# Mutating a minibinder against epoxyqueuosine reductase

A lone tyrosine sits among lysines, arginines and cysteines on one face of epoxyqueuosine reductase from Methanobacteriales. Beside it runs a helix that mixes positive charges with hydrophobic side chains. This surface is the target of a 77-residue helical minibinder. Every structure and binding effect described here is computed, with nothing measured.

Target sequence: MEKLENYAHSIGITSIGYTKIPPELINEGKSILFSNAIVLTMEMDNDLIITDPGAEAQALNDAHYEKLGNMTYQIADYLRENGFAAESAHPYGGVVKFSPLAQEAGLGWVGQSGLLITPVSGPRQKVSAVFTSIENLPIKTDDEHSWITEYCNRCGKCIKACPENALIETETCCGGKETEFVEERCIGCSEGCTYCIEDCPFDEKEYIDIKNRFDRLNGKLRDRMKTKA

Starting binder: NNYSEEDVEELLNYMEDFFEDVFGGEDVDEYLSMFRFSELVKIFKEAAIVNGIAKSMSDSDIEKFADAFLKDVLRRR

Modelled complex:
């Protein structure tokens, strides 16, 4: 694993994670021959983030997908050269739900926008995978990033950032919140849209600073909810 | 209204104490860049309710005063 991770970083991969592939994450009509995945991220360039949707943003987005796709092929080739079966999952390929797969691999957590949020890159990454015959992958089993769900319910910046109102929040009868993604309203990442990335606090602030402020607030609430006997 | 000026004063004093404890003199704008305003209002409301502050006030009235308190804090800047 250390040699694989060193190689991956040397060719431009930002983060690597490992997971068994949950069958529910395989898209309809697709099949995967292997039970394990190596999940890969590549951080997005600032040029793509700041460019409004249109021909230029679309070209930048396509270049990012092509770059990660090539790196994904290189990782699969590396595994094959080392005696393992491998099948690359190109980021355009549509074989699996990549952001939830990356969450299963311990790389981060899917935020309110539906995008993966990672400590290293916030929401600012593309995701791919290599499916493999390797059985002894170093799979993480904890949910250290799961706090992001509760945090996002208190944040809502991505909802306000969407110019087409593709993320609709409704209050439940018990005071909770639910967010619906209305796909037909979304401009789309394939069109180079990145507004929900750009306004996400994880894009501009350090992951640990957000976590520390969130934990401090919860800690103060917990302390004040402890009534005297 | 089935609450008194004393209930209101108790609530406002509690929220001032809670604000100082939680934010510690930090810029409230930093927290608003991470949390929506309505969530901060709910936090102050819930803290007061759990601790039995101004028990004669309804949850709705406590929320109204929490909203007003946070707006006043923002205006002080």
């Amino acid at each position: 694993m250390e040699k694989l991770e060193n190689y991956a970083h040397s060719i431009g991969i930002t983060s690597i994670g490992y997971t068994k592939i949950p069958p529910e994450l395989i898209n309809e009509g697709k099949s995967i021959l292997f039970s394990n995945a190596i999940v890969l991220t590549m951080e997005m360039d600032n040029d793509l983030i700041i460019t409004d949707p249109g021909a230029e943003a679309q070209a930048l987005n396509d270049a990012h997908y092509e770059k990660l796709g090539n790196m994904t092929y290189q990782i699969a080739d590396y595994l094959r050269e080392n005696g393992f079966a491998a099948e690359s999952a190109h980021p355009y390929g549509g074989v699996v739900k990549f952001s939830p797969l990356a969450q299963e691999a311990g790389l981060g957590w899917v935020g309110q926008s539906g995008l993966l949020i990672t400590p290293v890159s916030g929401p600012r990454q593309k995701v791919s995978a290599v499916f493999t015959s390797i059985e002894n992958l170093p799979i993480k089993t904890d949910d250290e990033h799961s706090w992001i769900t509760e945090y996002c319910n208190r944040c809502g910046k991505c909802i306000k950032a969407c110019p087409e109102n593709a993320l609709i929040e409704t209050e439940t009868c018990c005071g909770g919140k639910e967010t619906e993604f209305v796909e037909e309203r979304c401009i789309g990442c394939s069109e180079g849209c990145t507004y929900c990335i750009e306004d996400c606090p994880f894009d501009e602030k350090e992951y640990i600073d957000i976590k520390n402020r969130f934990d401090r607030l919860n800690g103060k609430l917990r302390d004040r909810m402890k009534t005297k006997a | 209204n089935n609450y008194s000026e004393e209930d209101v004063e108790e609530l406002l004093n509690y929220m001032e104490d809670f604000f100082e404890d939680v934010f510690g003199g930090e810029d409230v704008d930093e927290y608003l860049s991470m949390f929506r305003f309505s969530e901060l209002v709910k936090i102050f409301k819930e803290a007061a309710i759990v601790n039995g502050i101004a028990k004669s006030m309804s949850d709705s009235d406590i929320e109204k005063f929490a909203d007003a308190f946070l707006k006043d804090v923002l205006r002080r800047r």

At the start, the binder's first helix lies against target K220, L221 and R224, and its second meets K205 and R213. The following loop reaches the tyrosine, Y151, while the third helix spans R154 to M225. Residues numbered above 77 always belong to the target. Each mutant is made from, and compared with, the best design so far, called the working design.

## What does R36F/A47K do?

It ranks far worse. The binder's loop residue R36 hydrogen-bonds to the backbone of target N153 and R154 and forms a salt bridge with E169, while A47 in helix 3 has no stable contact. Phenylalanine cannot supply that bridge, but the mutant cannot be placed reliably on the target, so neither mutation can be singled out.

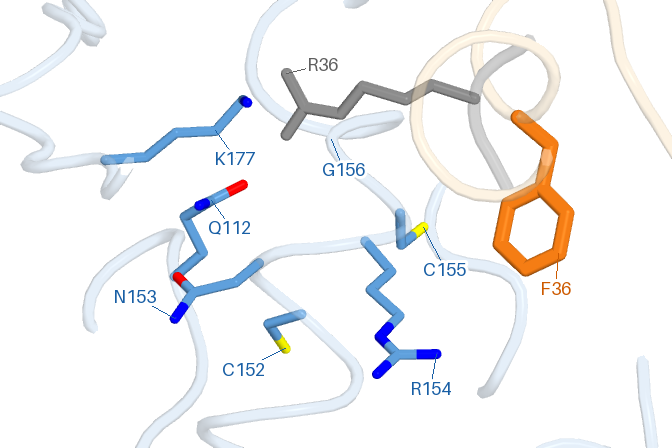
R36F laid onto the earlier pose, with the old side chain gray, the new one orange and target residues, including N153, R154 and K177, blue. Here and below, any dashes link polar atoms that lie close in one sampled model; only those that persist from model to model count as bonds in the text.

## How does F18L/F35Y fare?

Predicted affinity rises, and this becomes the working design. In helix 1, L18 rests on target K220, where F18 lay against L221 and R224. In the loop, Y35 adds a hydroxyl while keeping the old ring's neighbours, Y151, R154, F214 and L217. The binder shifts, bringing V22 against R216 and L217 but breaking the bridges from D17 and D21 to R224. Either mutation could be responsible for the gain.

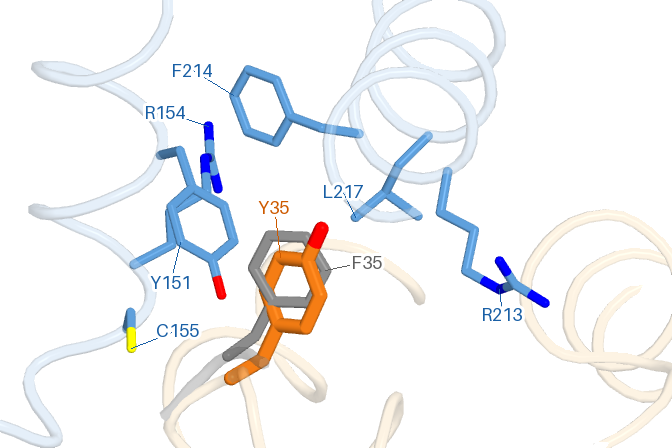
F35Y among target Y151, R154, F214 and L217.

## What happens with I49W?

The ranking hardly moves, so I49 stays. Neither side chain at this helix 3 position makes lasting contact with the target. Elsewhere, binder V22 and G24 gain backbone hydrogen bonds to R213 as V22 loses its bond to R216.

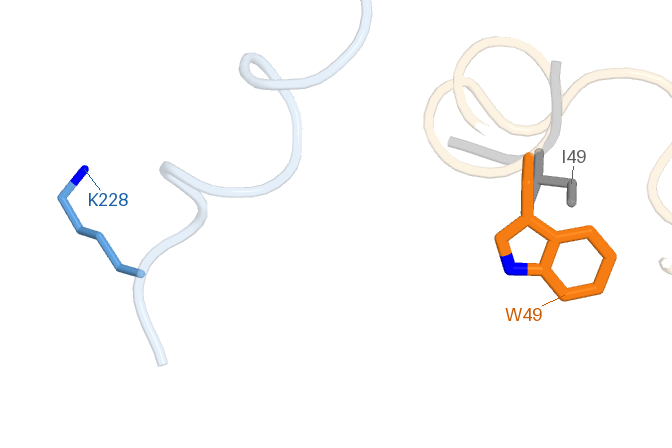
I49W near target K228.

## Where does S33D land?

It comes out ahead in the prediction and is carried forward. S33 in helix 2 only grazes target K157, whereas aspartate lies against K205 and forms a salt bridge, a plausible fit for so basic a surface. The pose also shifts, restoring the bridges from binder D17 and D21 to R224, so the benefit may not be purely local.

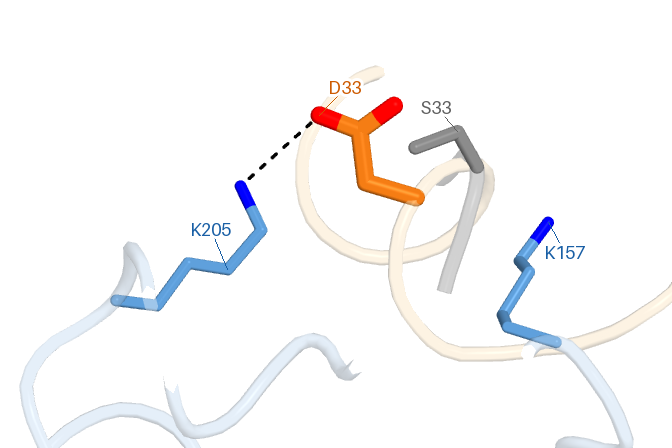
S33D with target K157 and K205.

## What about L18F/Y31F?

The modelled interaction gets weaker, and the pair is dropped. F18 reaches target L221 and M225 as well as leucine's partner, R224. In helix 2, however, F31 only brushes R213, which the tyrosine leaned on. The binder also loses bridges from D17 to R224 and from D21 to K220. These losses may outweigh the added hydrophobic contact.

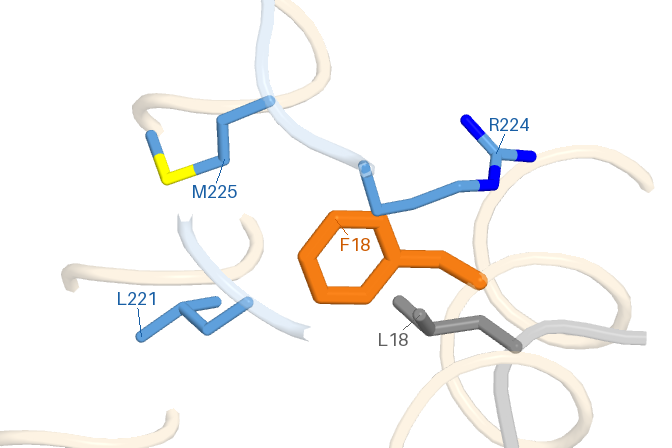
L18F beside target L221, R224 and M225.

## How does D17E/E46V compare?

Predicted affinity falls sharply. In helix 1, glutamate keeps the charge of D17 but is longer, and the salt bridge to target R224 disappears. In helix 3, V46 settles against M225, which E46 scarcely reached. The lost bridge is a likely cost, though this pair does not isolate it.

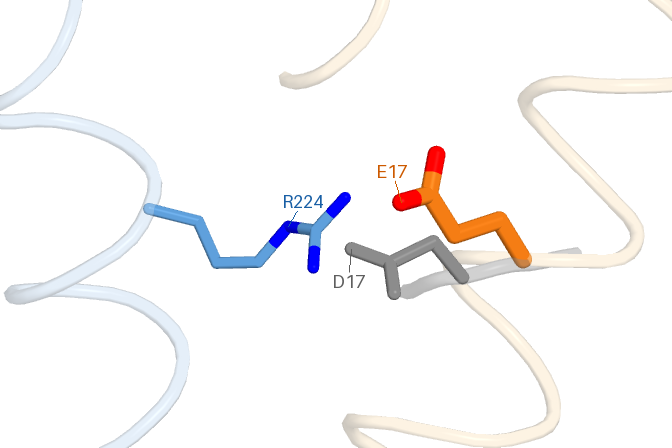
D17E next to target R224.

## What comes of E26T/R36E?

The prediction is about level, and neither loop mutation is kept. T26 still touches target R216 but gives up glutamate's salt bridge. E36 loses arginine's bridge to E169 and pairs with K157 and K160 instead, its backbone now bonding to C155. The target offers position 36 partners of either charge, which may explain why the reversal is tolerated here.

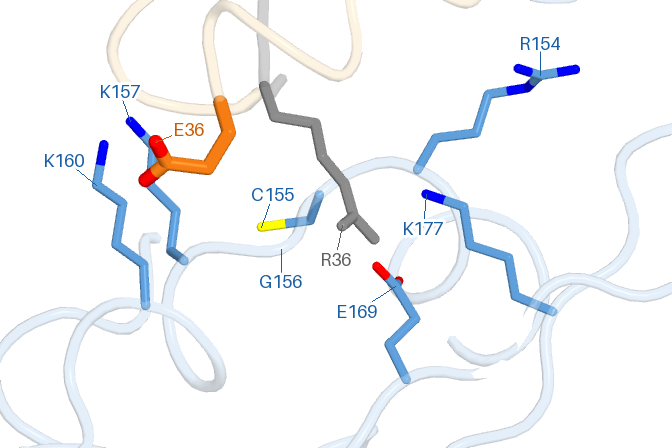
R36E with target C155, K157, K160 and E169.

## And R36N?

This mutant ranks worse. Asparagine preserves the backbone hydrogen bond with target R154 but loses arginine's bond to N153 and its bridge to E169. Short and neutral, it finds no replacement, suggesting that a salt bridge from this position is useful.

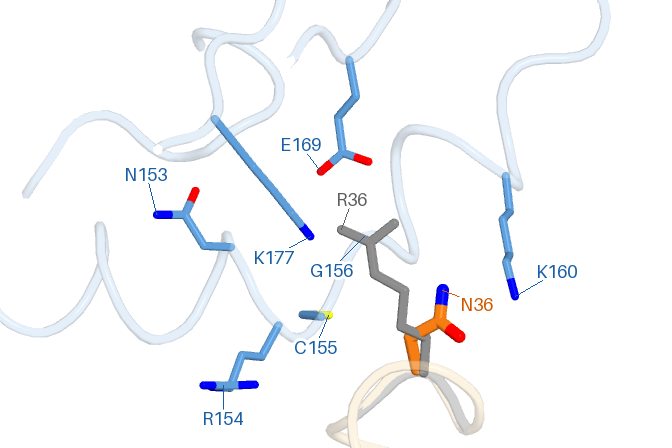
R36N near target N153, R154 and E169.

## What does M15L/L18F change?

The modelled interaction gets stronger, and both helix 1 mutations enter the working design. Position 15 has no consistent target contact before or after. F18 extends leucine's contact with R224 to K220 and L221, and binder K42 and E46 gain bridges to E171 and R154.

A broad ring plausibly suits this shelf of leucine and long side-chain stems. Still, F18 has been on the losing side of earlier comparisons, so its value may depend on its companions, and L15 may help indirectly.

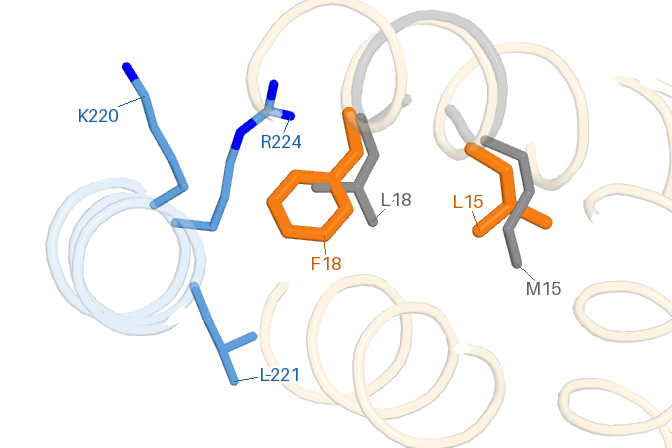
L18F and M15L with target K220, L221 and R224.

## How does F18M/Y35F turn out?

It comes out behind in the prediction. M18 holds on to target R224 but leaves K220 and L221. F35 keeps R154 and L217 while trading Y151 for L221. Both comparisons at position 35 favor the design with tyrosine, although position 18 changes each time too.

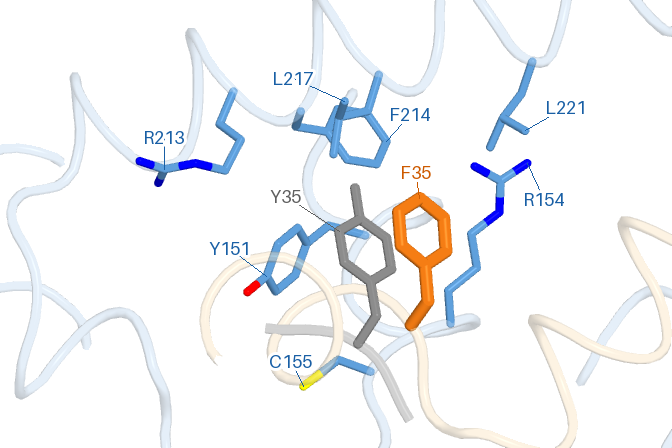
Y35F amid target Y151, R154, L217 and L221.

## What is the effect of G24Y?

Predicted affinity is essentially unchanged, and glycine stays. This binder loop position goes from skimming target R216 to making a backbone hydrogen bond with it. The added ring finds no partner of its own.

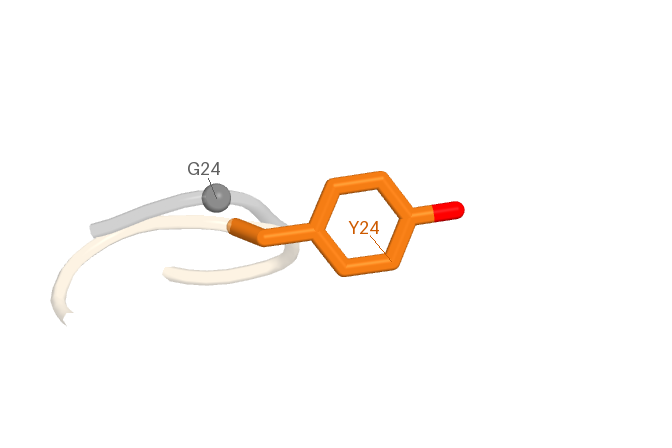
G24Y, with no target residue near enough to draw.

## Where does R36H/E39D rank?

It ranks far worse. H36 rests on target K160, abandoning arginine's links to N153, R154 and E169. In helix 3, the shorter D39 keeps the bridge to K177 but loses glutamate's hold on R154. Bridges from binder D21 to K220 and E26 to R216 also vanish, so the cost may be spread across the interface.

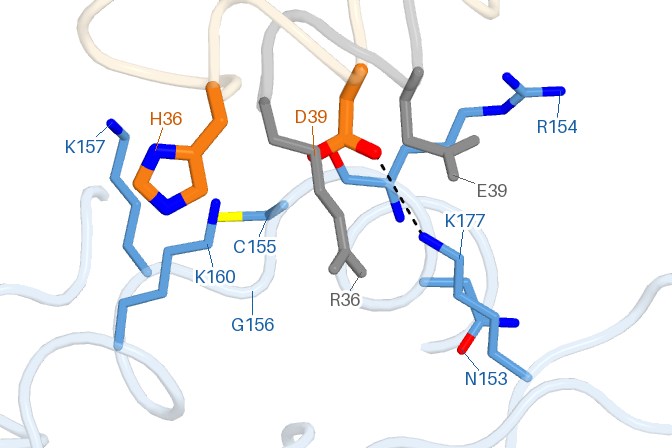
R36H and E39D with target R154, K160 and K177.

## What follows from D17A?

The modelled interaction gets much weaker. Alanine removes the carboxylate that pairs with target R224 and leaves only a glancing contact. With no other contact changes apparent, this is good evidence that the bridge matters, and it fits the result for D17E/E46V.

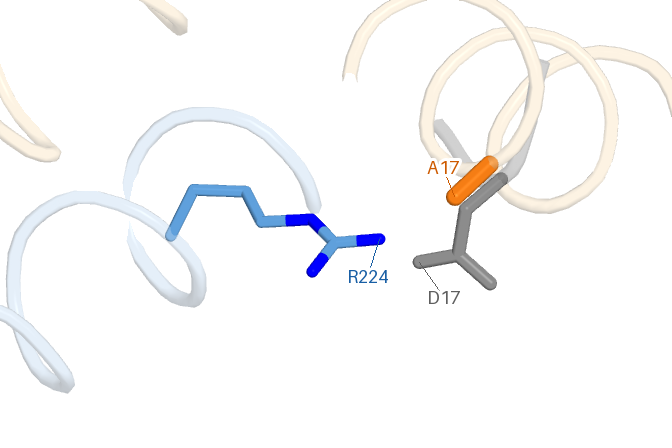
D17A beside target R224.

## How does the design respond to E30R?

Predicted affinity drops steeply. E30 in helix 2 forms salt bridges with target K205 and R213. Arginine still lies against R213 but puts positive charge beside positive charge, probably turning attraction into repulsion. Binder F18 and D21 also lose their packing against K220.

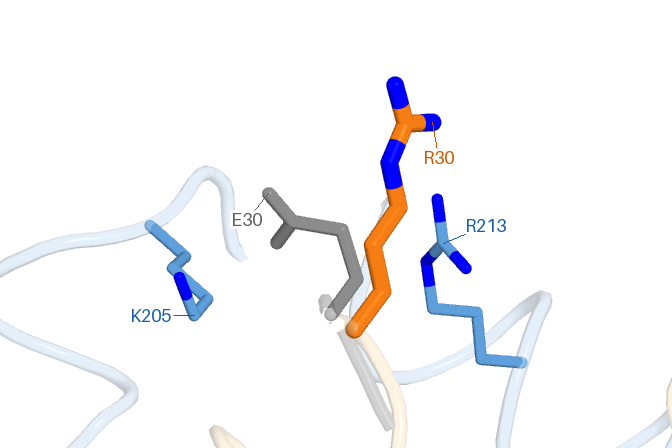
E30R with target K205 and R213.

## What does F23E do?

It comes out far behind in the prediction. F23 in helix 1 only grazes target R216, and glutamate makes no stable contact, so direct interactions explain little. Binder F18 and D21 lose contacts with K220, hinting that the ring may help hold its own helix in place.

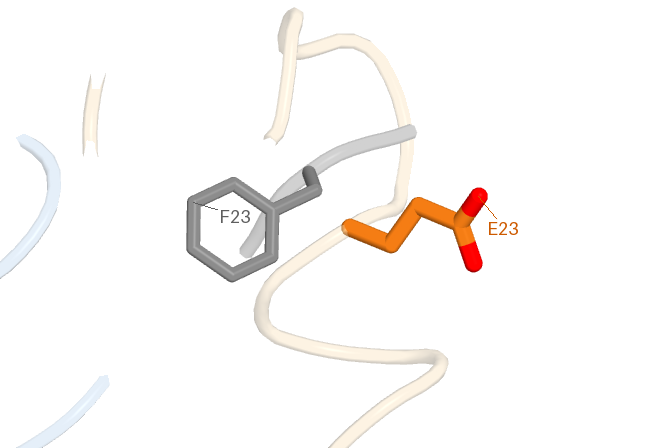
F23E, with no target residue within drawing range.

## How does E26A/V50L fare?

This pair ranks far worse. A26 leaves target R216, forfeiting the salt bridge, and touches L217 instead. In helix 3, V50 sits against M225, yet the larger leucine hardly meets it. Since E26T/R36E loses the same bridge at little net cost, that loss alone may not be the explanation.

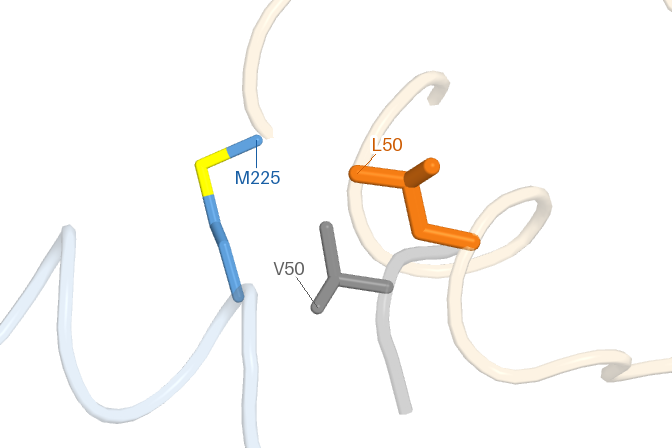
V50L next to target M225.

## What happens with V22I/N51R?

The result is a near tie, and the working design stands. In helix 1, I22 reproduces valine's backbone bond to target R216 and its contact with L217 and K220. In helix 3, R51 exchanges asparagine's hydrogen bond to the R224 backbone for contact with T227.

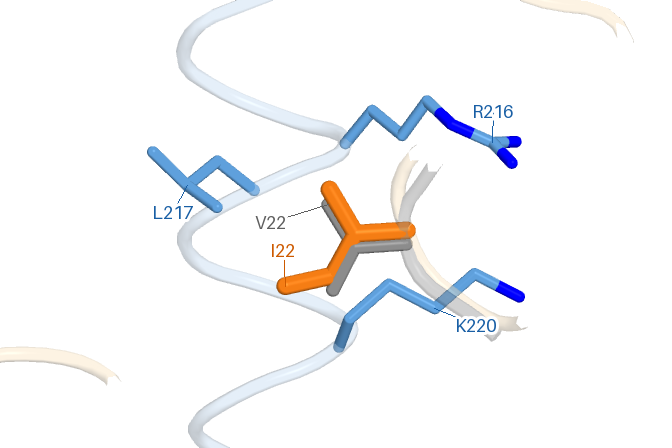
V22I among target R216, L217 and K220.

## What about L32I?

Predicted affinity falls a long way. L32 in helix 2 only brushes target K157, and isoleucine has no lasting contact, a difference too small to explain the result. Branching close to the backbone may disturb the helix: neighbouring D33 stops packing against K205, and binder E46 loses its bridge to R154.

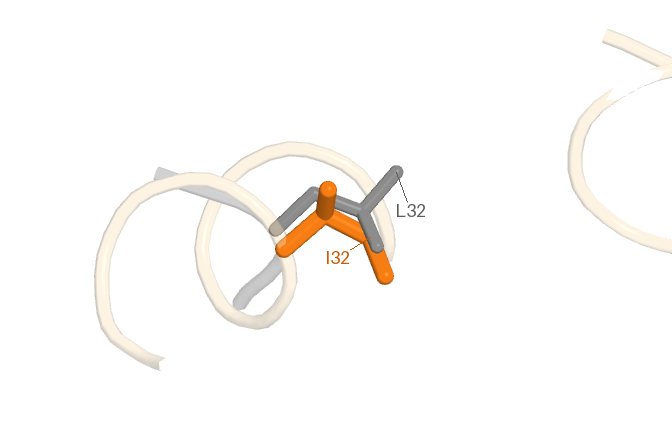
L32I, with no target residue close enough to show.

## What does this target want from a binder?

The best design overall carries M15L/S33D/F35Y, with position 18 back at its original phenylalanine. It ranks far better than the start, and its interface is predicted with confidence.

Final binder: NNYSEEDVEELLNYLEDFFEDVFGGEDVDEYLDMYRFSELVKIFKEAAIVNGIAKSMSDSDIEKFADAFLKDVLRRR

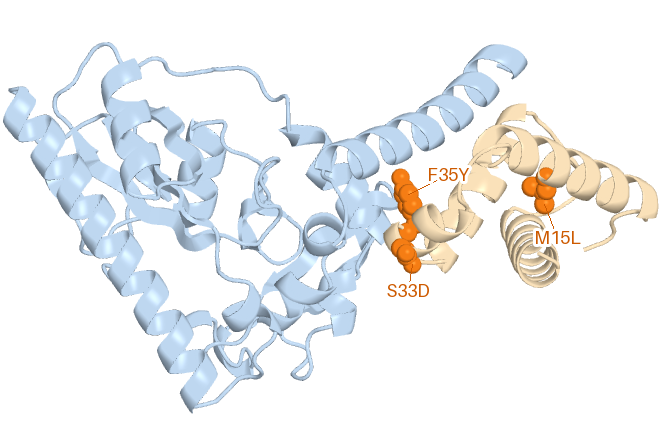
The final complex, with the target pale blue, the binder pale orange and side chains that differ from the start as orange spheres.

The predictions favor acidic side chains placed to meet the target's positive charges. The clearest cases are binder D17 with R224, E30 with K205 and R213, and D33 with K205. D21, E26, E39 and E46 extend that network, though none is tested alone. Position 36 appears to want a charged partner: arginine reaches E169, while glutamate, alongside E26T, finds nearby lysines.

Between the charges, the favored design lays aromatic rings on the target, F18 against K220, L221 and R224, and Y35 against Y151, R154 and L217. Binder V22, Y31, M34, I43 and V50 fill out the packing.

The predictions argue against removing the acid at 17, putting positive charge at 30 or using a short neutral residue at 36. Extra bulk at 24 or 49 brings no predicted gain. They also favor leaving F23 and L32 in place, a reminder that a residue can matter even when it scarcely meets the target.